Our target is a DUF4325 domain-containing protein from Bacillales.

Target sequence: MVIQITDHVNHCVTNADGDIIRNLILGELLNENIVTVSFKNVLGVSSSFMNSAFIALLDDVSFEVIKKHLKIVHSTKTINDMMKKGVESV

Starting antibody Fv: VH: EVQLVQSGAEVKKPGASVKVSCKASGYTFTSYAMHWVRQAPGQGLEWIGYIFIKYGLITYRRKFQGRVTMTADTSTSTVYMELSSLRSEDTAVYYCARAGNKDTPVSPLRYWGQGTLVTVSS VL: DVQVTQSPSSLSASVGDRVTITCRSSQSSDNPFGWSSFSWYLHKPGKAPQLLIYEDDKRASGVPDRFSGSGSGTDFTLTISSLQPEDFATYYCQQIYGEIYTFGQGTKVEIK

Backbone model:
């Protein structure tokens, strides 16, 4: 499954924006399906969005499950750095 | 049976463009990414990029950004790679290669075309 | 940009020899969301490349069990336990990091 973020949220700003994306990802991860998240046409993201969409996945699934099934495309250095920082503060 | 059949060899002059085709069969064409890889004489394999039609995803290696264009025609199950502003160092065999996993562009390159020799000479 | 270096660049061996090829990447996976995997390909003159090993150590369908992959971090190894006549070829490692594919320079395995 591919999740195009802009198909599901208008902006990547709030925790509620992030929760929409997290629930889509989690539905696939809990079934051990491969899911690809695309940041195509995403102009910017907040830390609130990133924490709710991605970091909060660790509340429900292990690092191993995420590492095997979650793939990210059309990302940026800034987005990748935010993910890394968020994981380090858990 | 998955098959990837590429267009024939091409000879081009420096500064021209080339468009190589890759016709796919034996699978749901739009559900898999198609990659392009080249090999210059005496050199190793070099990844160029991919196109994934179903989701409108296209990614090029930075080196080729601005010179390469990948397109597809779903009615003929054919992917195209066009390389512009050709130089002698673009002389290579160009391969199309399909990703192994459905609905993800990021997977091993499982099925390969036979290759297309592009020669750039003055 | 990721660089992938194979060692050795070439080797000569006899049928029945154990062959080991190493692959080193300038990039490690230090983020659980930064997906990375290594693959190995076999390439013979006049033929398309063939996938041998994917996801670090998994053998592709139809690949003989004399081929194995191992390693961790940025250092990976292809082992051919007993070289056969059909194994004389050039071998490429490849790292997938994020969505970018990077091949090593290749290792030519020649008959001694």
């Amino acid at each position: 499954m591919v999740i195009q973020i802009t198909d599901h949220v208008n902006h990547c700003v709030t925790n509620a924006d992030g929760d929409i994306i997290r629930n889509l990802i989690l539905g696939e991860l809990l079934n051990e399906n491969i899911v690809t998240v695309s940041f195509k046409n995403v102009l910017g993201v907040s830390s609130s969005f990133m924490n709710s969409a991605f970091i909060a996945l660790l509340d429900d699934v292990s690092f191993e499950v995420i590492k095997k099934h979650l793939k990210i495309v059309h990302s940026t250095k800034t987005i990748n750095d935010m993910m890394k920082k968020g994981v380090e503060s858990v | 049976e998955v098959q990837l059949v590429q267009s024939g060899a091409e000879v081009k002059k420096p500064g021209a463009s080339v468009k190589v085709s890759c016709k796919a069969s034996g699978y749901t064409f739009t559900s898999y990414a198609m990659h392009w890889v080249r090999q210059a004489p005496g050199q190793g394999l070099e990844w160029i990029g991919y196109i994934f039609i179903k989701y409108g995803l296209i990614t090029y290696r930075r080196k080729f950004q601005g010179r390469v264009t990948m397109t597809a025609d779903t009615s003929t199950s054919t992917v195209y790679m066009e390389l512009s502003s050709l130089r002698s160092e673009d002389t290579a065999v160009y391969y199309c290669a399909r990703a192994g996993n459905k609905d993800t562009p990021v997977s091993p390159l499982r099925y390969w075309g036979q290759g297309t020799l592009v020669t750039v000479s003055s | 940009d990721v660089q992938v270096t194979q060692s050795p660049s070439s080797l000569s061996a006899s049928v029945g020899d154990r062959v080991t090829i190493t692959c080193r990447s300038s990039q490690s996976s230090d983020n659980p969301f930064g997906w990375s995997s290594f693959s190995w390909y076999l390439h013979k003159p006049g033929k398309a490349p063939q996938l041998l090993i994917y996801e670090d150590d998994k053998r592709a369908s139809g690949v003989p069990d004399r081929f194995s992959g191992s390693g961790s971090g940025t250092d990976f190894t292809l082992t051919i336990s007993s070289l056969q006549p059909e194994d004389f070829a050039t071998y490429y490692c490849q790292q997938i990091y994020g969505e970018i594919y990077t091949f090593g320079q290749g290792t030519k395995v020649e008959i001694k």

However believable they look, the structures and binding effects here are computed, not measured.

## Design 1: heavy-chain Y50L

We begin in CDR-H2 with heavy-chain Y50L, numbering sequentially along each chain. Predicted affinity decreases sharply. The tyrosine only grazes target V73 and H74, yet with leucine the antibody can no longer be placed reliably on the target. Such light contact hardly explains the loss, so perhaps the ring supports the surrounding binding loops. The starting antibody remains the current lead.

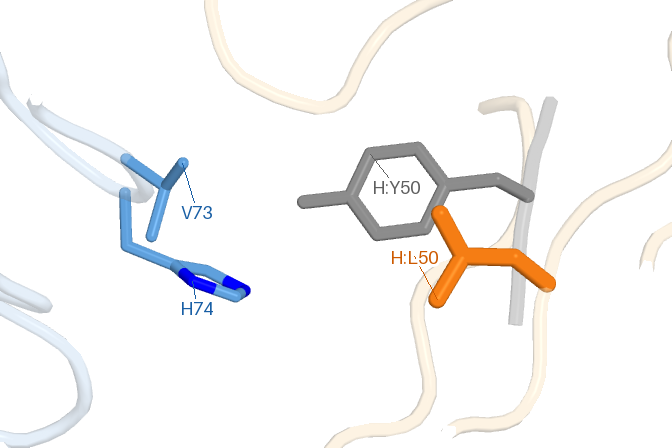
Heavy-chain Y50L beside target V73 and H74, with the old side chain in gray, the new one in orange and target residues in blue. In every panel, a dashed line is a polar contact in that particular model; only those that persist from model to model count as bonds in the text.

## Design 2: light-chain F33M

Over in CDR-L1, light-chain F33M is predicted to be harmless, though no improvement. Phenylalanine nestles among the target's hydrophobic F54, I66, L70, M83 and V87. Methionine keeps only M83, and light-chain N31 loses touch with target K84. You might expect a penalty, but a flexible, greasy side chain may be an adequate substitute. We keep the phenylalanine.

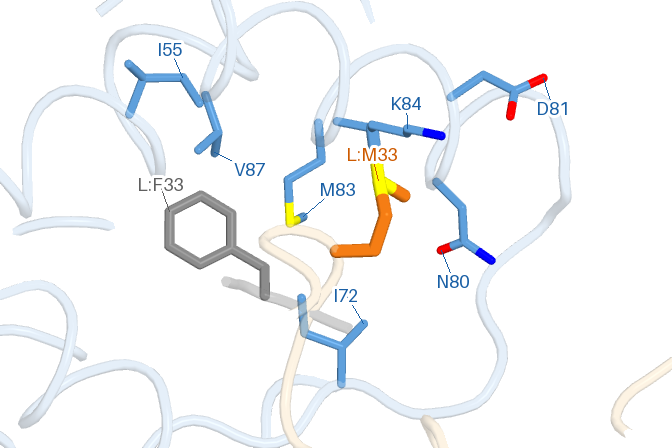
Light-chain F33M with target residues including I55, I72, M83, K84 and V87.

## Design 3: light-chain F33L

Now put leucine in the same place. Light-chain F33L ranks about level with the current lead. Again the ring's broad contact shrinks to target M83, and again light-chain N31 leaves target K84. Together, these replacements suggest that hydrophobic character matters more here than aromaticity, although we have no polar variant for comparison. F33 stays.

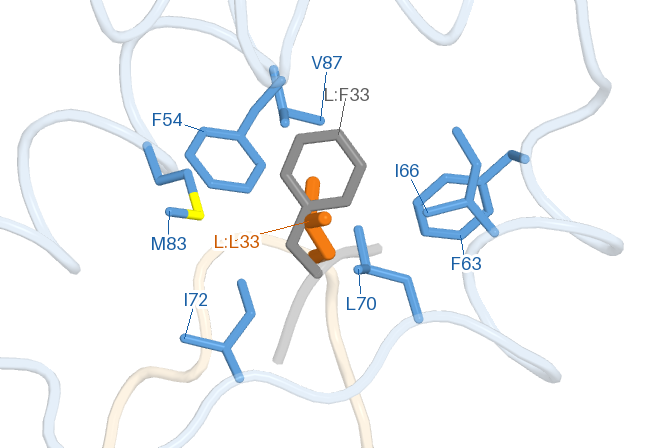
Light-chain F33L among target F54, F63, I66, L70, I72, M83 and V87.

## Design 4: heavy-chain N101D

In CDR-H3, heavy-chain N101D brings a predicted gain. The asparagine just brushes target I34, and the aspartate has no lasting contact with the target at all. The other changes appear in CDR-L1: light-chain N31 trades target K84 for contact and a hydrogen bond with target N80, while light-chain P32 picks up K84.

Why should that help? A negative charge may suit a target surface carrying lysines such as K71, but the direct contacts do not settle it. We carry N101D forward in the current lead.

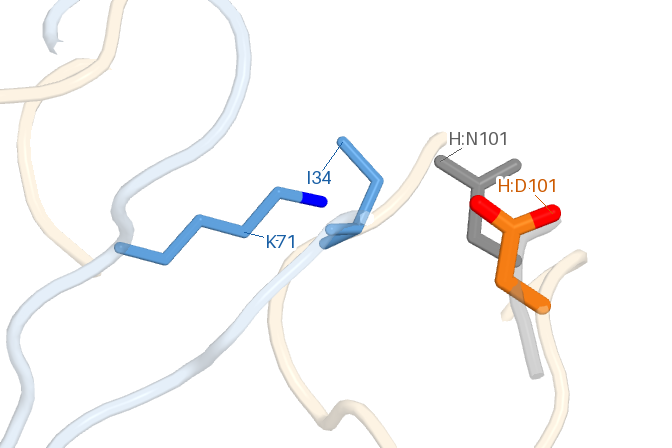
Heavy-chain N101D shown with target I34 and K71.

## Design 5: heavy-chain V106Y

Further along CDR-H3, heavy-chain V106Y is computed to be strongly unfavorable. Valine rests against K71, in a target strand, and hydrogen bonds to it through its own backbone. With tyrosine, no dependable bound arrangement emerges. The likely reading is that a large ring cannot fit where the backbones approach closely. We leave valine in place.

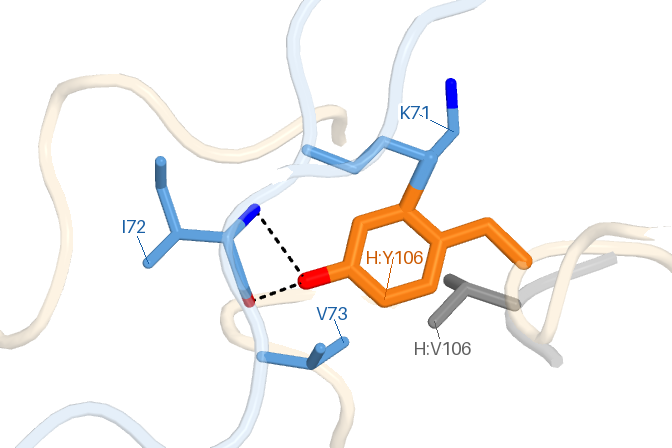
Heavy-chain V106Y next to target K71, I72 and V73.

## Design 6: light-chain W35Y

Back in CDR-L1 we have light-chain W35Y, and predicted affinity increases. In the current lead, tryptophan lies against target K68 and K71 and hydrogen bonds to the K68 backbone. Tyrosine retains only the K71 contact.

But look at its neighbors. Light-chain P32 now reaches target I66, and light-chain F33 reaches target I72, while the loop gives up its links to target N80 and K84. The smaller ring may let the loop settle more comfortably onto the hydrophobic patch. W35Y joins N101D in the current lead.

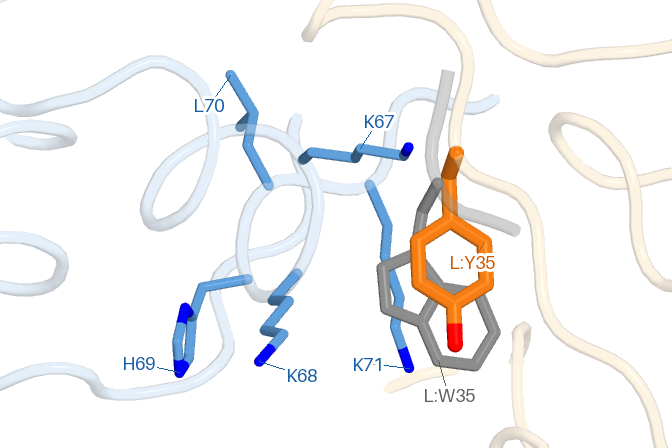
Light-chain W35Y along the target stretch from K67 to K71.

## Design 7: heavy-chain V106F

We return to CDR-H3 for heavy-chain V106F, which ranks far worse than the current lead. Where valine offers a backbone hydrogen bond and close contact with target K71, phenylalanine yields no trustworthy complex. Since it lacks tyrosine's hydroxyl and fares similarly, the bulky ring is the probable culprit. The replacement is dropped.

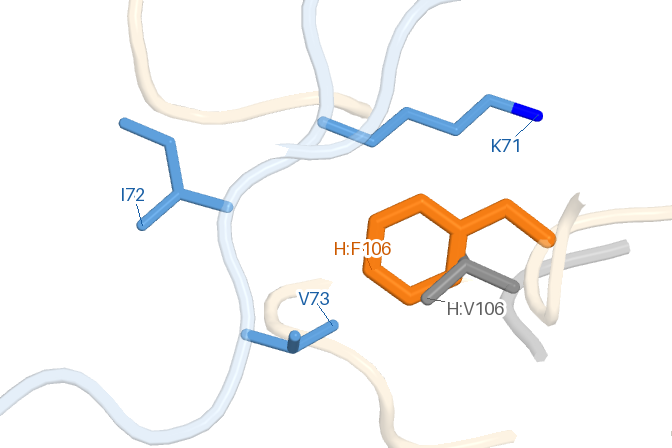
Heavy-chain V106F beside target K71, I72 and V73.

## Design 8: light-chain E99D

Next comes light-chain E99D in CDR-L3, and the result is a large predicted loss. Glutamate leans on target V73 and hydrogen bonds to the backbone of target H74. Aspartate still touches V73, but the hydrogen bond disappears. The charge is the same and the side chain is a carbon shorter, so reach appears to be what matters. We keep glutamate.

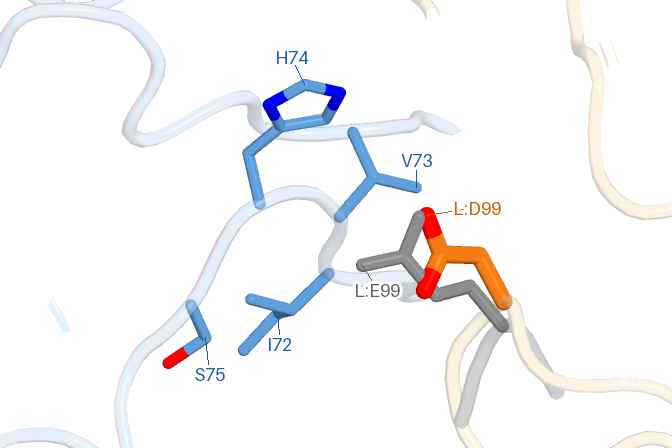
Light-chain E99D with target I72, V73, H74 and S75.

## Design 9: light-chain Y35Q

What about glutamine at position 35 of CDR-L1? Light-chain Y35Q is predicted to be harmful. Glutamine preserves tyrosine's contact with target K71 and even adds a hydrogen bond to it. Elsewhere, heavy-chain T104 gains target I34, while light-chain F33 loses target I72.

An exposed hydrogen bond competes with water and may be worth little. With tyrosine ahead of both tryptophan and glutamine, a medium-sized ring seems to position this loop best, and tyrosine stays.

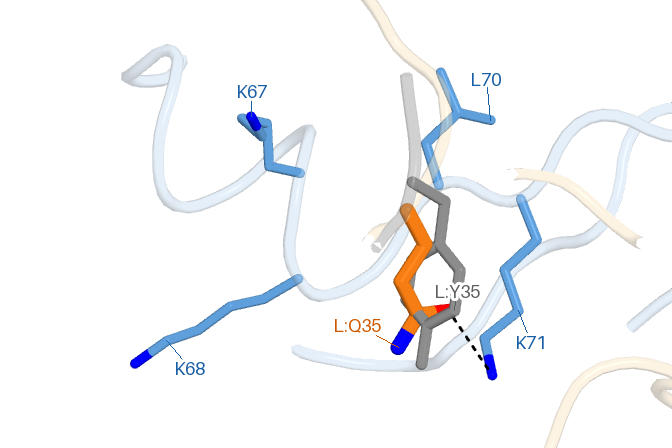
Light-chain Y35Q near target K67, K68, L70 and K71.

## Design 10: light-chain D56E

In CDR-L2, light-chain D56E leaves predicted affinity essentially unchanged. Neither acid makes persistent contact with the target. Compare that with light-chain position 99: there, length seems to decide whether a hydrogen bond forms, whereas here there is apparently no partner to gain or lose. The current lead stands.

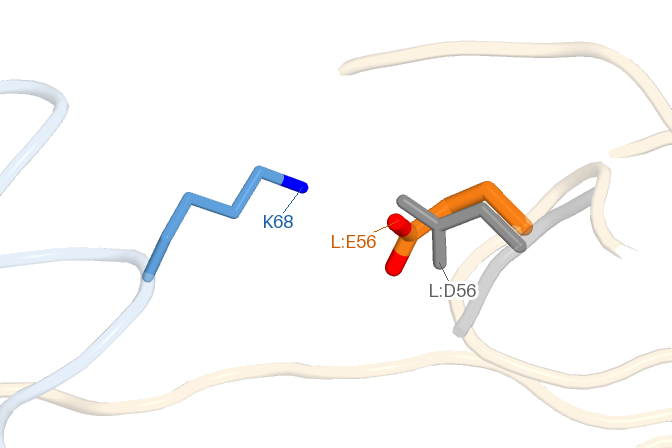
Light-chain D56E shown with target K68.

## Design 11: light-chain E99M

We revisit CDR-L3 with light-chain E99M, and predicted affinity decreases steeply. Methionine has roughly glutamate's length, but lacks its charge and its hydrogen-bonding oxygens. The modelled complex becomes too uncertain to say what replaces the contacts with target V73 and H74. Taken with aspartate, this suggests that the position needs both reach and a polar tip. E99 is retained.

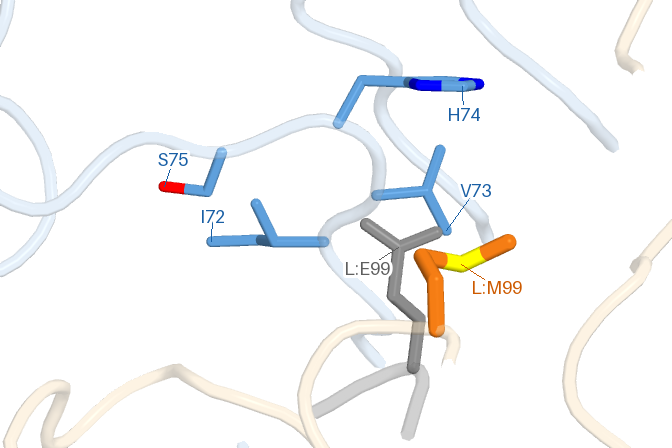
Light-chain E99M alongside target I72, V73, H74 and S75.

## Design 12: heavy-chain I58H

Heavy-chain I58H, in CDR-H2, is computed to be neutral. Isoleucine hydrogen bonds to target H74 through its backbone, and histidine does just the same. That is probably why such a different side chain is tolerated: the atoms doing the work have not changed. With nothing gained, we keep isoleucine.

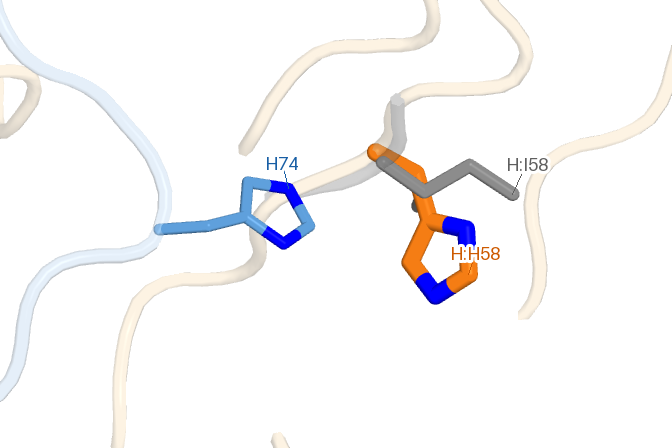
Heavy-chain I58H next to target H74.

## Design 13: heavy-chain D103G

Now we remove a CDR-H3 side chain with heavy-chain D103G. This replacement is predicted to be helpful. Aspartate only skims target M1 and V2, whereas glycine forms a hydrogen bond with M1, backbone to backbone. Its small size and flexibility may allow that closer approach.

CDR-L1 shifts too. Light-chain N31 now meets target F63 and K67 and hydrogen bonds to the K67 backbone. Meanwhile, light-chain P32 lets go of target F63 and I66, and light-chain F33 of target F54. The benefit therefore need not be purely local. D103G enters the current lead alongside N101D and W35Y.

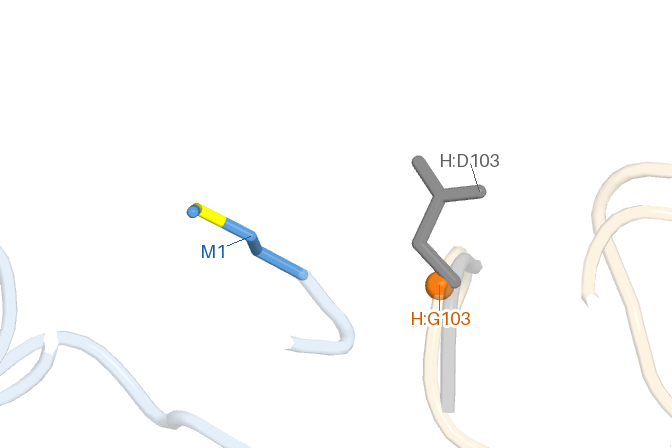
Heavy-chain D103G beside target M1.

## Design 14: heavy-chain V106Y

With glycine now nearby in CDR-H3, heavy-chain V106Y comes up again. It ranks far worse than the current lead. Valine still has its contact and backbone hydrogen bond with target K71, and tyrosine again leaves the binding mode unresolved. Whatever freedom glycine adds, it does not seem to make room for a ring, so valine remains.

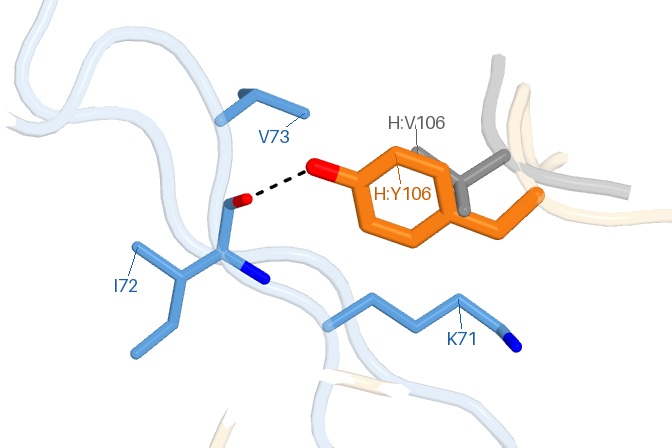
Heavy-chain V106Y with target K71, I72 and V73.

## Design 15: heavy-chain G103A

Suppose we add just a methyl group, with heavy-chain G103A. We get a predicted loss. Glycine's backbone bond to target M1 goes, and alanine instead touches target I34 and hydrogen bonds through its backbone to target T36. Light-chain N31 also releases target F63 and K67.

New contacts form, from heavy-chain L57 to target S38 and from light-chain P32 and F33 to target F63 and F54, but they evidently do not compensate. Glycine outranks both alanine and aspartate, suggesting that this loop sits best with no side chain here. We keep it.

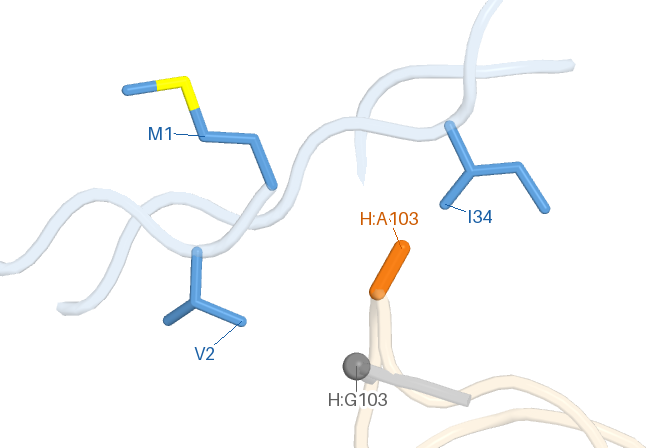
Heavy-chain G103A near target M1, V2 and I34.

## Design 16: light-chain P32V

In CDR-L1, light-chain P32V is computed to be unfavorable. Proline sits against K84 and V87 on a target helix. Valine keeps V87 and exchanges K84 for target F63 and I66. Light-chain F33 gains target F54 and I55, and the backbone of light-chain S29 bonds to target K67.

Against that, light-chain N31 loses its hold on target F63 and K67, hydrogen bond included. Proline's rigidity may preserve a loop shape that is worth more than the added hydrophobic contact. Proline stays.

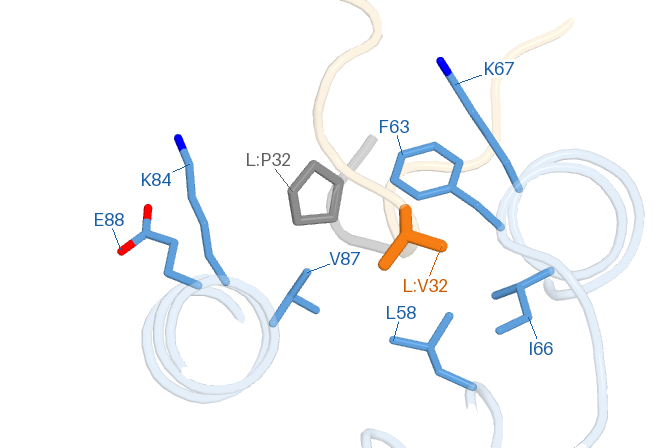
Light-chain P32V among target residues including F63, I66, K67, K84 and V87.

## What this target wants

The best design overall carries heavy-chain N101D and D103G with light-chain W35Y. It ranks far better than the starting antibody, and its interface is predicted with confidence.

Here is its sequence: VH: EVQLVQSGAEVKKPGASVKVSCKASGYTFTSYAMHWVRQAPGQGLEWIGYIFIKYGLITYRRKFQGRVTMTADTSTSTVYMELSSLRSEDTAVYYCARAGDKGTPVSPLRYWGQGTLVTVSS VL: DVQVTQSPSSLSASVGDRVTITCRSSQSSDNPFGYSSFSWYLHKPGKAPQLLIYEDDKRASGVPDRFSGSGSGTDFTLTISSLQPEDFATYYCQQIYGEIYTFGQGTKVEIK

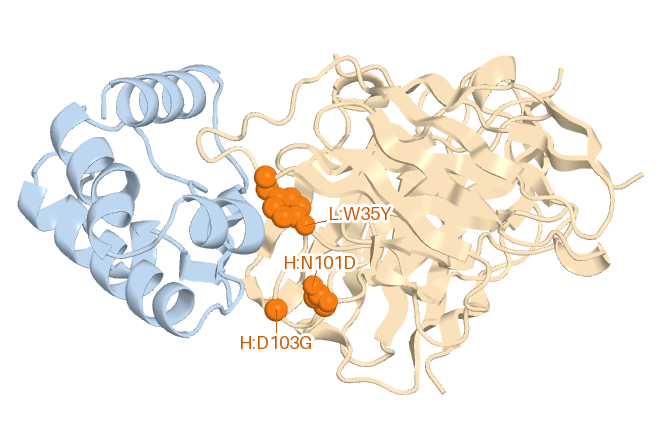
The whole final complex, with the target in pale blue, the antibody in pale orange and side chains that differ from the start as orange spheres.

So what do the predictions favor? First, a close fit along the target stretch from K71 to H74. That means a compact valine at heavy-chain 106 and a tyrosine at light-chain 35, both against target K71, with a full-length glutamate at light-chain 99 reaching the backbone of target H74. Heavy-chain residues 55 to 59 add contacts with target V2, K40 and H74, and heavy-chain Y50 is worth keeping despite its slight contact.

Second, they favor a hydrophobic side chain at light-chain 33 facing the patch around target M83, where phenylalanine, methionine and leucine serve about equally, with proline just before it. In CDR-H3, they prefer glycine at heavy-chain 103, beside target M1, and aspartate over asparagine at heavy-chain 101.

The largest predicted penalties come from aromatic rings at heavy-chain 106, leucine at heavy-chain 50, and a shortened or nonpolar side chain at light-chain 99, so avoid those first. And judge any new contact by what happens around it, because in these models an added hydrogen bond or hydrophobic contact can still come with lower predicted affinity.